# Interface mutations in a minibinder against Family with sequence similarity 50 member A

The chemical problem at this site is to cover nonpolar side chains spread along helices while accommodating the many charges set among them. The target is Family with sequence similarity 50 member A from Teleostei, possibly a single domain of it, and the binder has 94 residues. All structures and binding outcomes here are computed, not measured.

Target sequence: MAQYKGAASEAGRAMQLMKKREKEREQLEQLKQKIAEDNMVKSNIDKKFSAHYDAVEAELKSSTVGLVTLNDMKAKQEALVKEREKQLAKKEQSKELQL

Starting binder: SSRAFDRALDALRRMLDNGASDRDAKALERAADELEREFAGKSPYFVSLASLGVAFIIIILKQPLSPDLKKKLIRQARNFLEDAKELFDEIEAR

Here is the predicted structure of the unmutated complex.
């Protein structure tokens, strides 16, 4: 009885460890799949935005008012990129302060 | 589905039907703000490109471009935002 209780307890712990490892592996695979799907969507939206920008540029570049409009659009795009980079840097600073 | 995309698309549709107006331009600005606020942290890269697409139309509307050219560019922006909404809804369904 005591011999079986000791062996059963060890087998029970080993089984729980194997279930935990399997769950962690499944979670990692789900994360990898989510990242791959996010990258595919990012690639798809990049292609559609580039096509949209090119079509807008083609319509605007034939006139002085159109070229001014393109300049404003490029400035807005640059401002958006800089603001996003600033926000990402701010989040990294906040993480360090919380430690 | 995002109500902010629907509001932006409705404003663009009204502009295509009735011509550009300050009322619809303000509706676009509000929709861009809602996109940034509502979806911050979920798909920030994607939301940034959708918001930029709206910002481009607001810039175009303020320029002395022909009504026909504005209408063409509004139609192109609607097509982009429809595609963007489909991709975003695809992510959110998972």
């Amino acid at each position: 009885m005591a011999q079986y209780k000791g062996a059963a307890s060890e087998a029970g712990r080993a089984m729980q460890l194997m279930k935990k490892r399997e769950k962690e592996r499944e979670q990692l695979e789900q994360l990898k799949q989510k990242i791959a799907e996010d990258n595919m969507v990012k690639s798809n939206i990049d292609k559609k935005f580039s096509a949209h920008y090119d079509a807008v540029e083609a319509e605007l570049k034939s006139s002085t008012v159109g070229l001014v409009t393109l300049n404003d659009m490029k400035a807005k795009q640059e401002a958006l990129v800089k603001e996003r980079e600033k926000q990402l840097a701010k989040k990294e600073q906040s993480k360090e302060l919380q430690l | 589905s995002s109500r902010a995309f629907d509001r932006a698309l409705d404003a663009l549709r009204r502009m295509l039907d009735n011509g550009a107006s300050d009322r619809d331009a303000k509706a676009l600005e509000r929709a861009a703000d809602e996109l940034e606020r509502e979806f911050a942290g979920k798909s920030p890269y994607f939301v940034s490109l959708a918001s930029l697409g709206v910002a481009f139309i607001i810039i175009i509307l303020k320029q002395p471009l022909s009504p026909d050219l504005k209408k063409k560019l509004i139609r192109q922006a609607r097509n982009f935002l429809e595609d963007a909404k489909e991709l975003f809804d695809e992510i959110e369904a998972r």

The starting binder engages the target mainly through its third and fourth helices and the loop between them. Each step mutates the template, the best design so far, and is compared with it.

## Step 1: Ala55→Lys + Ile59→Pro + Leu69→Glu

With these mutations, predicted affinity decreases sharply, and the template stands. Binder Ala55 loses target Lys76, and binder Leu69 loses target Glu59, with neither replacement finding a steady partner. Binder Pro59 touches target Thr69 instead of Asp72, Met73 and Lys76. Proline may also distort helix 3, although no single cause is isolated.

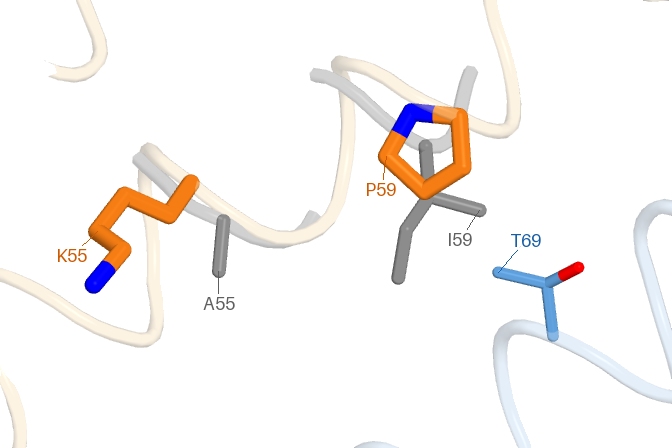
Ile59→Pro and Ala55→Lys near target Thr69, with the old binder laid onto the new pose, old side chains gray, new ones orange and target residues blue. Only one of the repeated predictions is pictured each time, with dashes for its possible hydrogen bonds; the description keeps to bonds found in a majority of the models.

## Step 2: Tyr45→Phe + Arg94→Tyr

This pair leaves computed binding essentially unchanged and is not retained. In helix 3, Phe45 still rests against target Lys42 and Ile45 but lacks the hydroxyl for hydrogen bonding to Asp46. The binder's terminal salt bridge to target Glu37 also disappears, suggesting that neither polar link is essential.

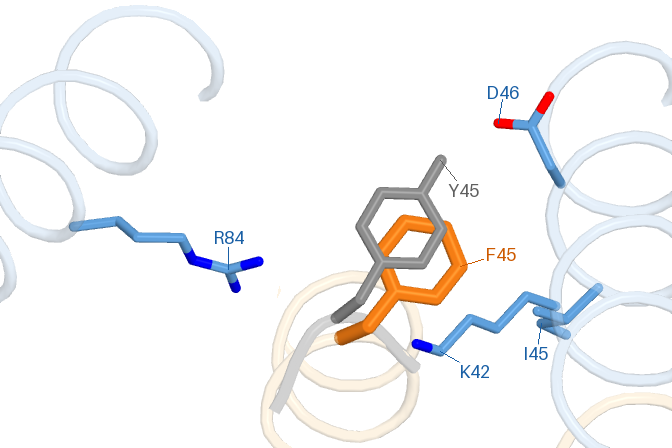
Tyr45→Phe beside target Lys42, Ile45, Asp46 and Arg84.

## Step 3: Gln63→Ala + Leu73→Glu + Gln76→Asn

The triple mutant ranks far lower, cannot be placed reliably and is dropped. In the template, loop residue Gln63 hydrogen-bonds to target Asp72, and binder Gln76 only grazes the target. Leu73, in helix 4, covers target Val56, Glu59 and Leu60, where a carboxylate would plausibly suffer both burial and repulsion.

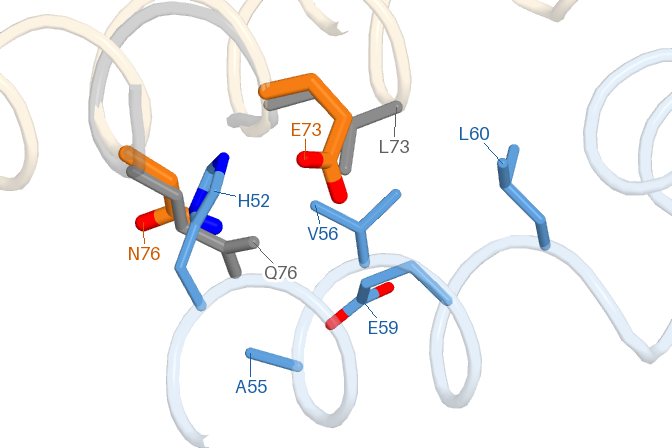
Leu73→Glu and Gln76→Asn, with the variant laid onto the earlier pose, near target His52, Val56, Glu59 and Leu60.

## Step 4: Leu52→Phe

On this mutation alone, computed binding goes down steeply, so leucine stays. Binder Leu52 sits in helix 3 among target Phe49, Lys76, Gln77 and Leu80, and the variant has no dependable bound arrangement. Both side chains are nonpolar, which suggests that the rigid ring has the wrong shape for this space.

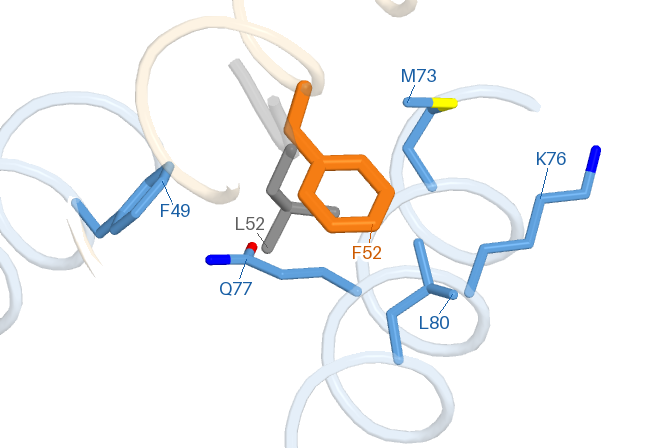
Leu52→Phe among target Phe49, Lys76, Gln77 and Leu80.

## Step 5: Leu49→Ile + Phe56→Leu + Ile59→Leu

These conservative mutations bring a large decrease in predicted affinity and are discarded. The original helix 3 residues cover a strip of the target that includes Ile45, Phe49, Tyr53 and Met73. The variant's placement is uncertain, but altered branching and a missing ring may spoil the fit despite preserving hydrophobicity.

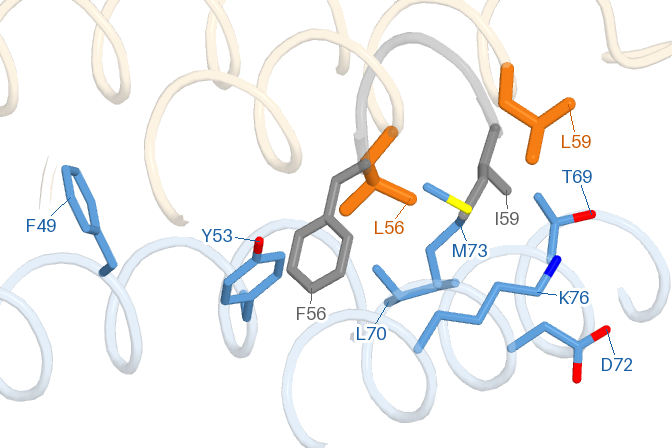
Phe56→Leu and Ile59→Leu near target Phe49, Tyr53, Met73 and Lys76.

## Step 6: Ile59→Arg + Gln63→Leu + Phe80→Trp

This combination ranks much lower and is set aside. The binder shifts on the target. Its Arg59 forms a salt bridge with target Asp72 but approaches the like charge of Lys76, while its Leu63 cannot hydrogen-bond to Asp72. In helix 4, Trp80 reaches target Tyr53 and gives up Ile45 and Lys48. Binder Leu52 and Phe56 both leave target Phe49, suggesting disrupted central packing.

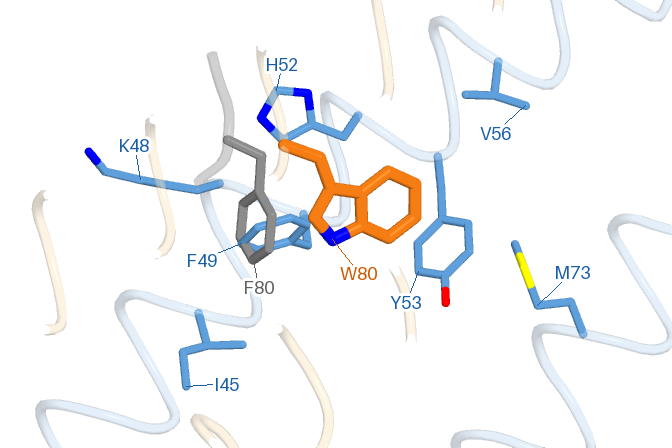
Phe80→Trp near target Ile45, Lys48, Phe49, His52 and Tyr53.

## Step 7: Leu52→Phe + Leu87→Ser

For this pair, computed binding goes far down, no reliable complex emerges, and the template is kept. Serine removes nonpolar bulk that helix 4 laid against target Asn44, Ile45 and Lys48. Its cost is unknown, because Leu52→Phe already produces a large loss alone.

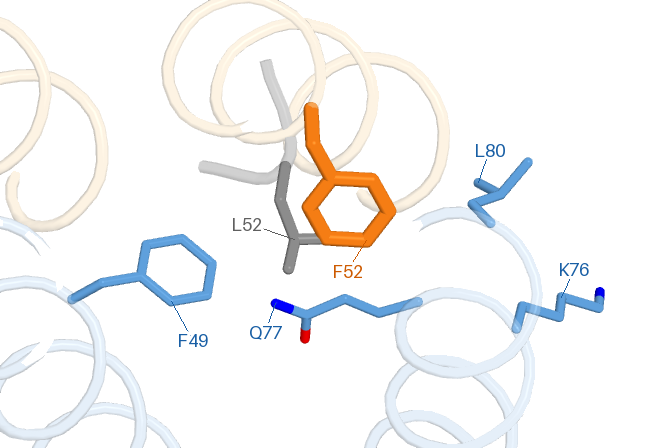
Leu52→Phe beside target Phe49, Lys76, Gln77 and Leu80.

## Step 8: Leu52→Tyr + Gln63→Glu + Phe80→Tyr

Here predicted affinity decreases greatly, and none of the mutations is kept. The binding geometry is unresolved, so explanations are tentative. Binder position 52 again receives a ring, Glu63 could repel target Asp72, and Tyr80 adds a hydroxyl where phenylalanine met target Ile45 and Phe49.

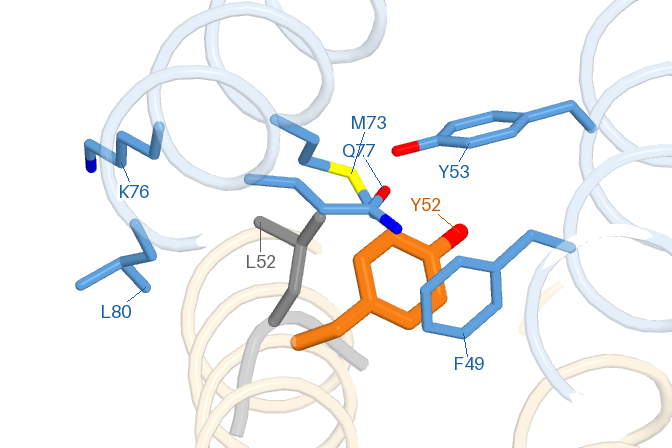
Leu52→Tyr near target Phe49, Met73, Gln77 and Leu80.

## Step 9: Leu52→Gln + Ile59→Arg

The double mutant ranks far below the template, which remains in use. No trustworthy pose is obtained. Both original helix 3 residues pack against target Lys76, with Leu52 also meeting Phe49 and Ile59 meeting Met73. Polar replacements probably suit these largely nonpolar surfaces poorly.

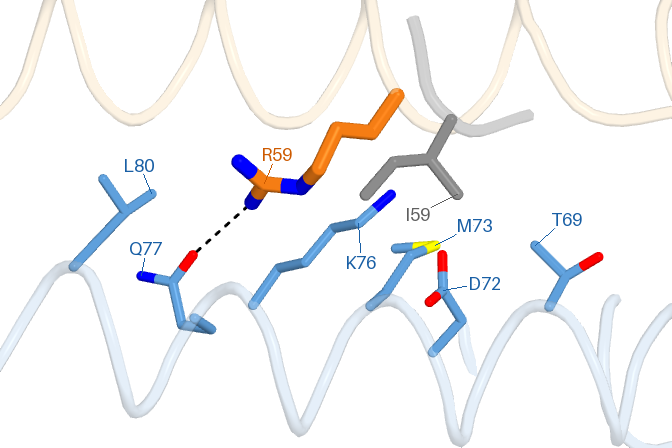
Ile59→Arg near target Thr69, Asp72, Met73 and Lys76.

## Step 10: Ser48→Thr

On this mutation, predicted affinity increases, and the variant becomes the template. Serine, early in helix 3, touched target Leu80, whereas threonine lies against Arg84. The added methyl group may improve packing along the arginine side chain while leaving a hydroxyl available.

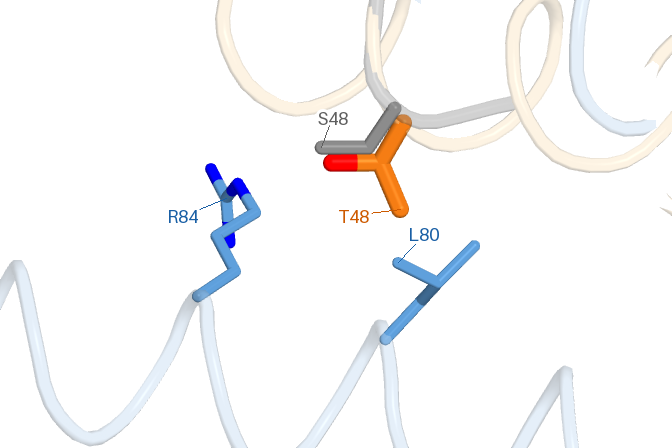
Ser48→Thr beside target Leu80 and Arg84.

## Step 11: Phe46→Ile + Leu49→Tyr

With this pair, computed binding goes up, and both helix 3 mutations carry forward. Binder Ile46 meets target Val41, where phenylalanine met Ile45. Binder Tyr49 preserves leucine's packing on target Ile45 and Phe49 and takes over the hydrogen bond to Asp46 from binder Tyr45. A ring tipped with a hydroxyl seems suited to this mixed surface, although either mutation could supply the gain.

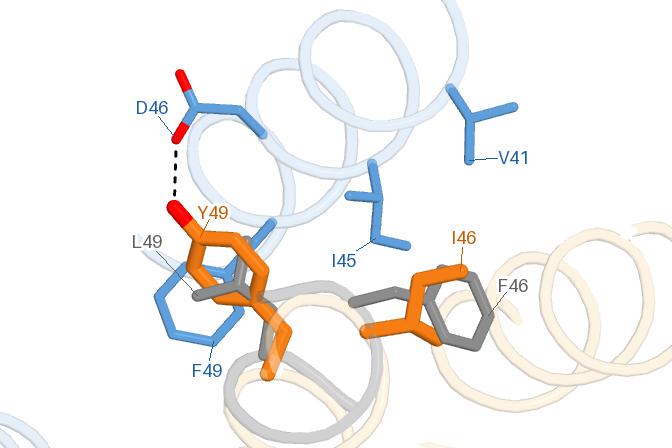
Leu49→Tyr and Phe46→Ile against target Val41, Ile45, Asp46 and Phe49.

## Step 12: Gly53→Ser + Ala55→Trp

These mutations leave the rank about level and are not adopted. In helix 3, Ser53 adds a hydrogen bond to target His52, and Trp55 leans on target Lys76 as alanine did. There appears to be room for both, without a net predicted benefit.

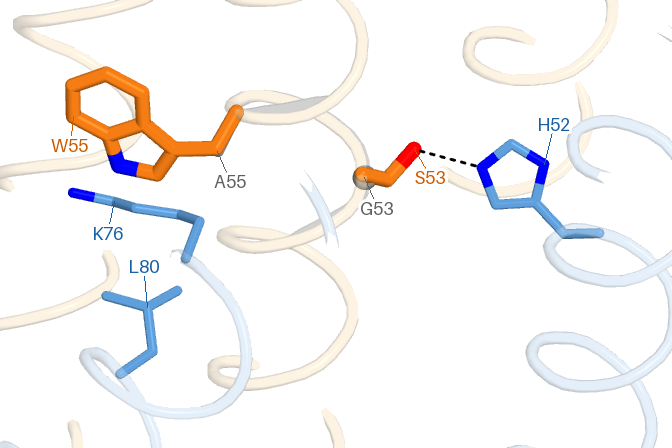
Ala55→Trp and Gly53→Ser near target His52, Lys76 and Leu80.

## Step 13: Glu36→Trp + Tyr49→Val + Phe80→Ser

Under these changes, predicted affinity decreases heavily, so the template stands. The model cannot settle on a complex. Glu36, in helix 2, only brushed target Arg84, but binder Tyr49 and Phe80 both covered target Ile45 and Phe49. Shrinking the two rings probably leaves that patch poorly covered.

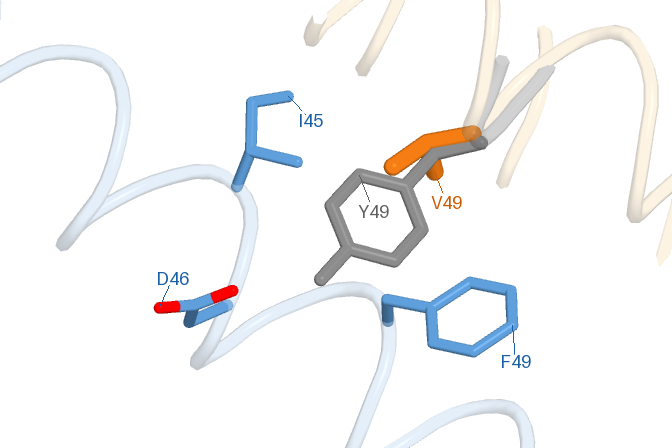
Tyr49→Val beside target Ile45, Asp46 and Phe49.

## Step 14: Gly41→Asp + Ser43→His + Ala84→Val

This variant ranks higher and becomes the template. Asp41, in helix 2, forms a salt bridge with target Lys91, where glycine had no steady partner. Binder Lys42 and Pro44 gain backbone hydrogen bonds to target Lys34 and Arg84, respectively. Binder His43 and Val84 make no lasting target contact. The new polar links are a plausible explanation, but the mutations are not tested separately.

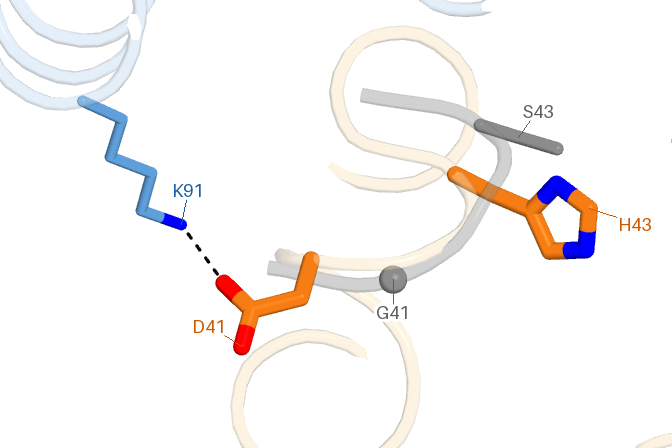
Gly41→Asp and Ser43→His with target Lys91.

## Step 15: Tyr49→Lys + Lys72→Asn

With these mutations, computed binding goes down, and neither is retained. Binder Lys49 still touches target Ile45 and Phe49 and forms a salt bridge with Asp46. In helix 4, however, Asn72 scarcely reaches target Glu59, lysine's former salt-bridge partner. The backbone bond from binder Lys42 to target Lys34 also goes. The new charge pair apparently does not offset these losses.

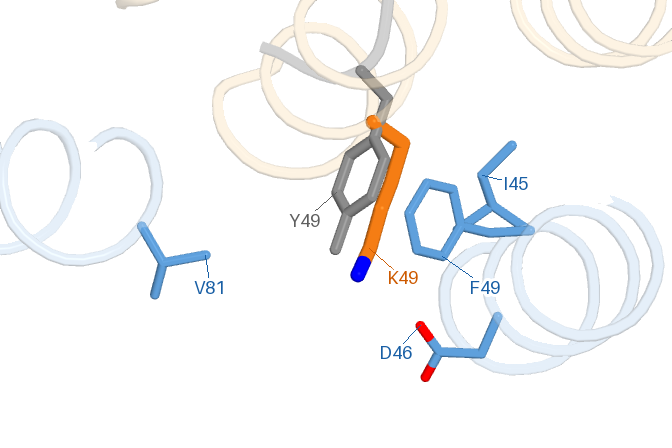
Tyr49→Lys near target Ile45, Asp46 and Phe49.

## Step 16: Tyr49→Pro + Leu52→Asn + Gln76→Leu

This set ranks far lower and is discarded. Binder Pro49 loses the hydrogen bond to target Asp46 and may strain helix 3, while binder Asn52 no longer reaches target Lys76. Binder Leu76 adds packing on target Val56, but the backbone bonds to target Lys34 and Arg84 vanish.

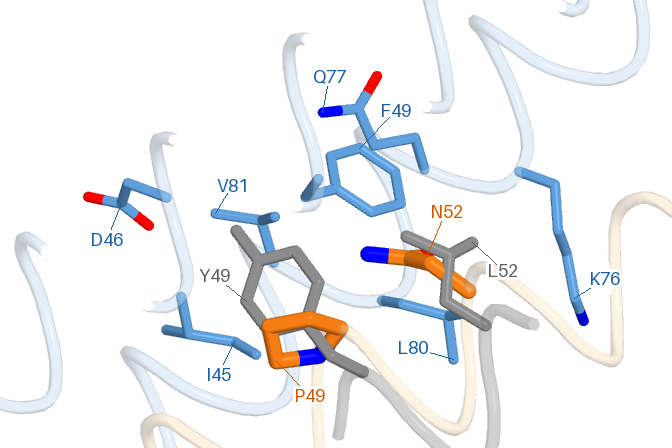
Leu52→Asn and Tyr49→Pro near target Ile45, Asp46, Phe49 and Leu80.

## Step 17: Leu52→Arg + Gln76→Met

For this pair, predicted affinity decreases, and the template is unchanged. Binder Arg52 hydrogen-bonds to target Gln77 and reaches Val81 but leaves Lys76, while binder Met76 extends to target Val56 and Glu59. The same backbone bonds are lost as in step 16. Arginine's flexible chain may partly mimic leucine, at the price of bringing charge to a nonpolar patch.

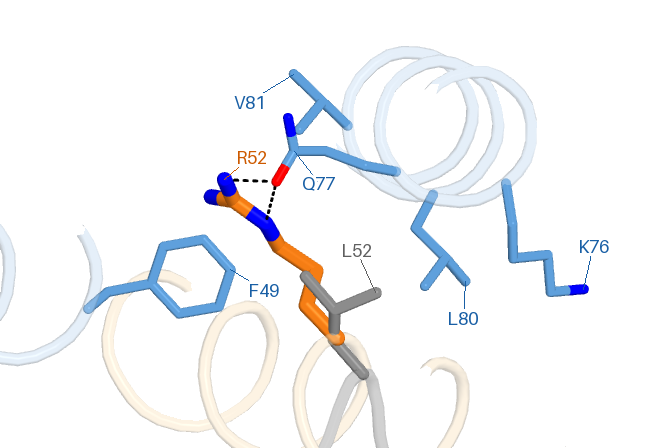
Leu52→Arg among target Phe49, Lys76, Gln77, Leu80 and Val81.

## Step 18: Leu87→Ile

After this mutation, computed binding holds roughly steady, and leucine is retained. Either isomer in helix 4 packs against target Asn44 and Ile45, so this position seems tolerant of altered branching.

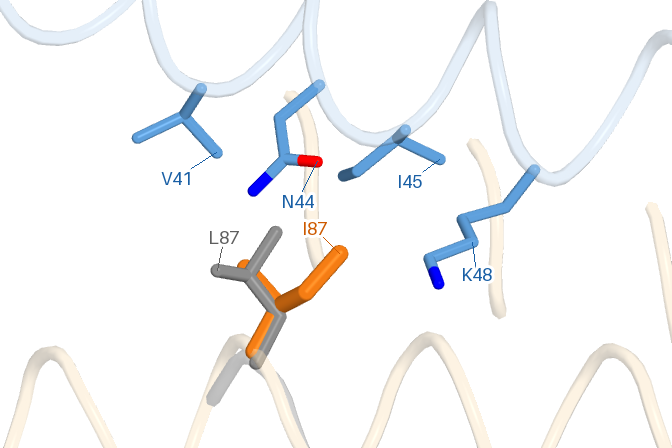
Leu87→Ile near target Val41, Asn44, Ile45 and Lys48.

## The resulting design and what the target asks of a binder

The best design is the template from step 14, carrying Gly41→Asp + Ser43→His + Phe46→Ile + Ser48→Thr + Leu49→Tyr + Ala84→Val. It ranks far higher than the start, and its interface is modelled with confidence.

Final binder: SSRAFDRALDALRRMLDNGASDRDAKALERAADELEREFADKHPYIVTYASLGVAFIIIILKQPLSPDLKKKLIRQARNFLEDVKELFDEIEAR

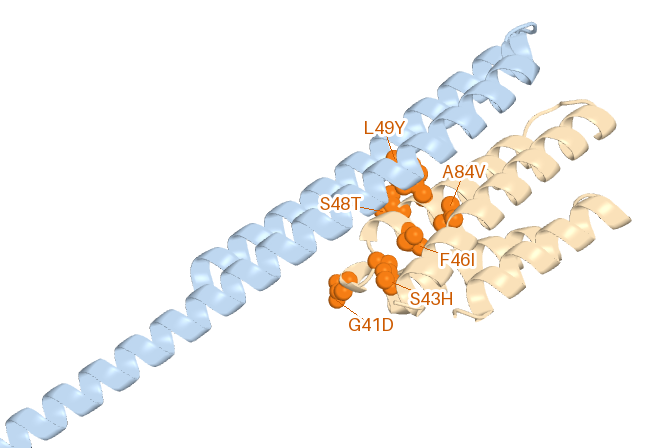
The final complex, with the target pale blue, the binder pale orange and side chains that differ from the start as orange spheres.

The predictions favor a closely fitted nonpolar core around target Ile45, Phe49, Met73 and Leu80. On the binder, this means leucine at 52, the clearest individual preference, with aromatic Phe56 and Phe80 and aliphatic Ile59. Binder Leu73 extends the nonpolar cover to target Val56 and Leu60. Support for these latter positions comes only from combined mutations.

At the margins, the predictions favor side chains that match nearby polar groups. Binder Tyr49 combines packing with a hydrogen bond to target Asp46, and the small binder Thr48 packs against and hydrogen-bonds to target Arg84. Binder Asp41 and Lys72 complement target Lys91 and Glu59, respectively.

The predictions disfavor a ring at binder position 52, and also combinations that put proline in helix 3, introduce charge into the core or shrink its aromatic residues. An added hydrogen bond or salt bridge does not by itself ensure higher predicted affinity, so the existing packing is worth preserving first.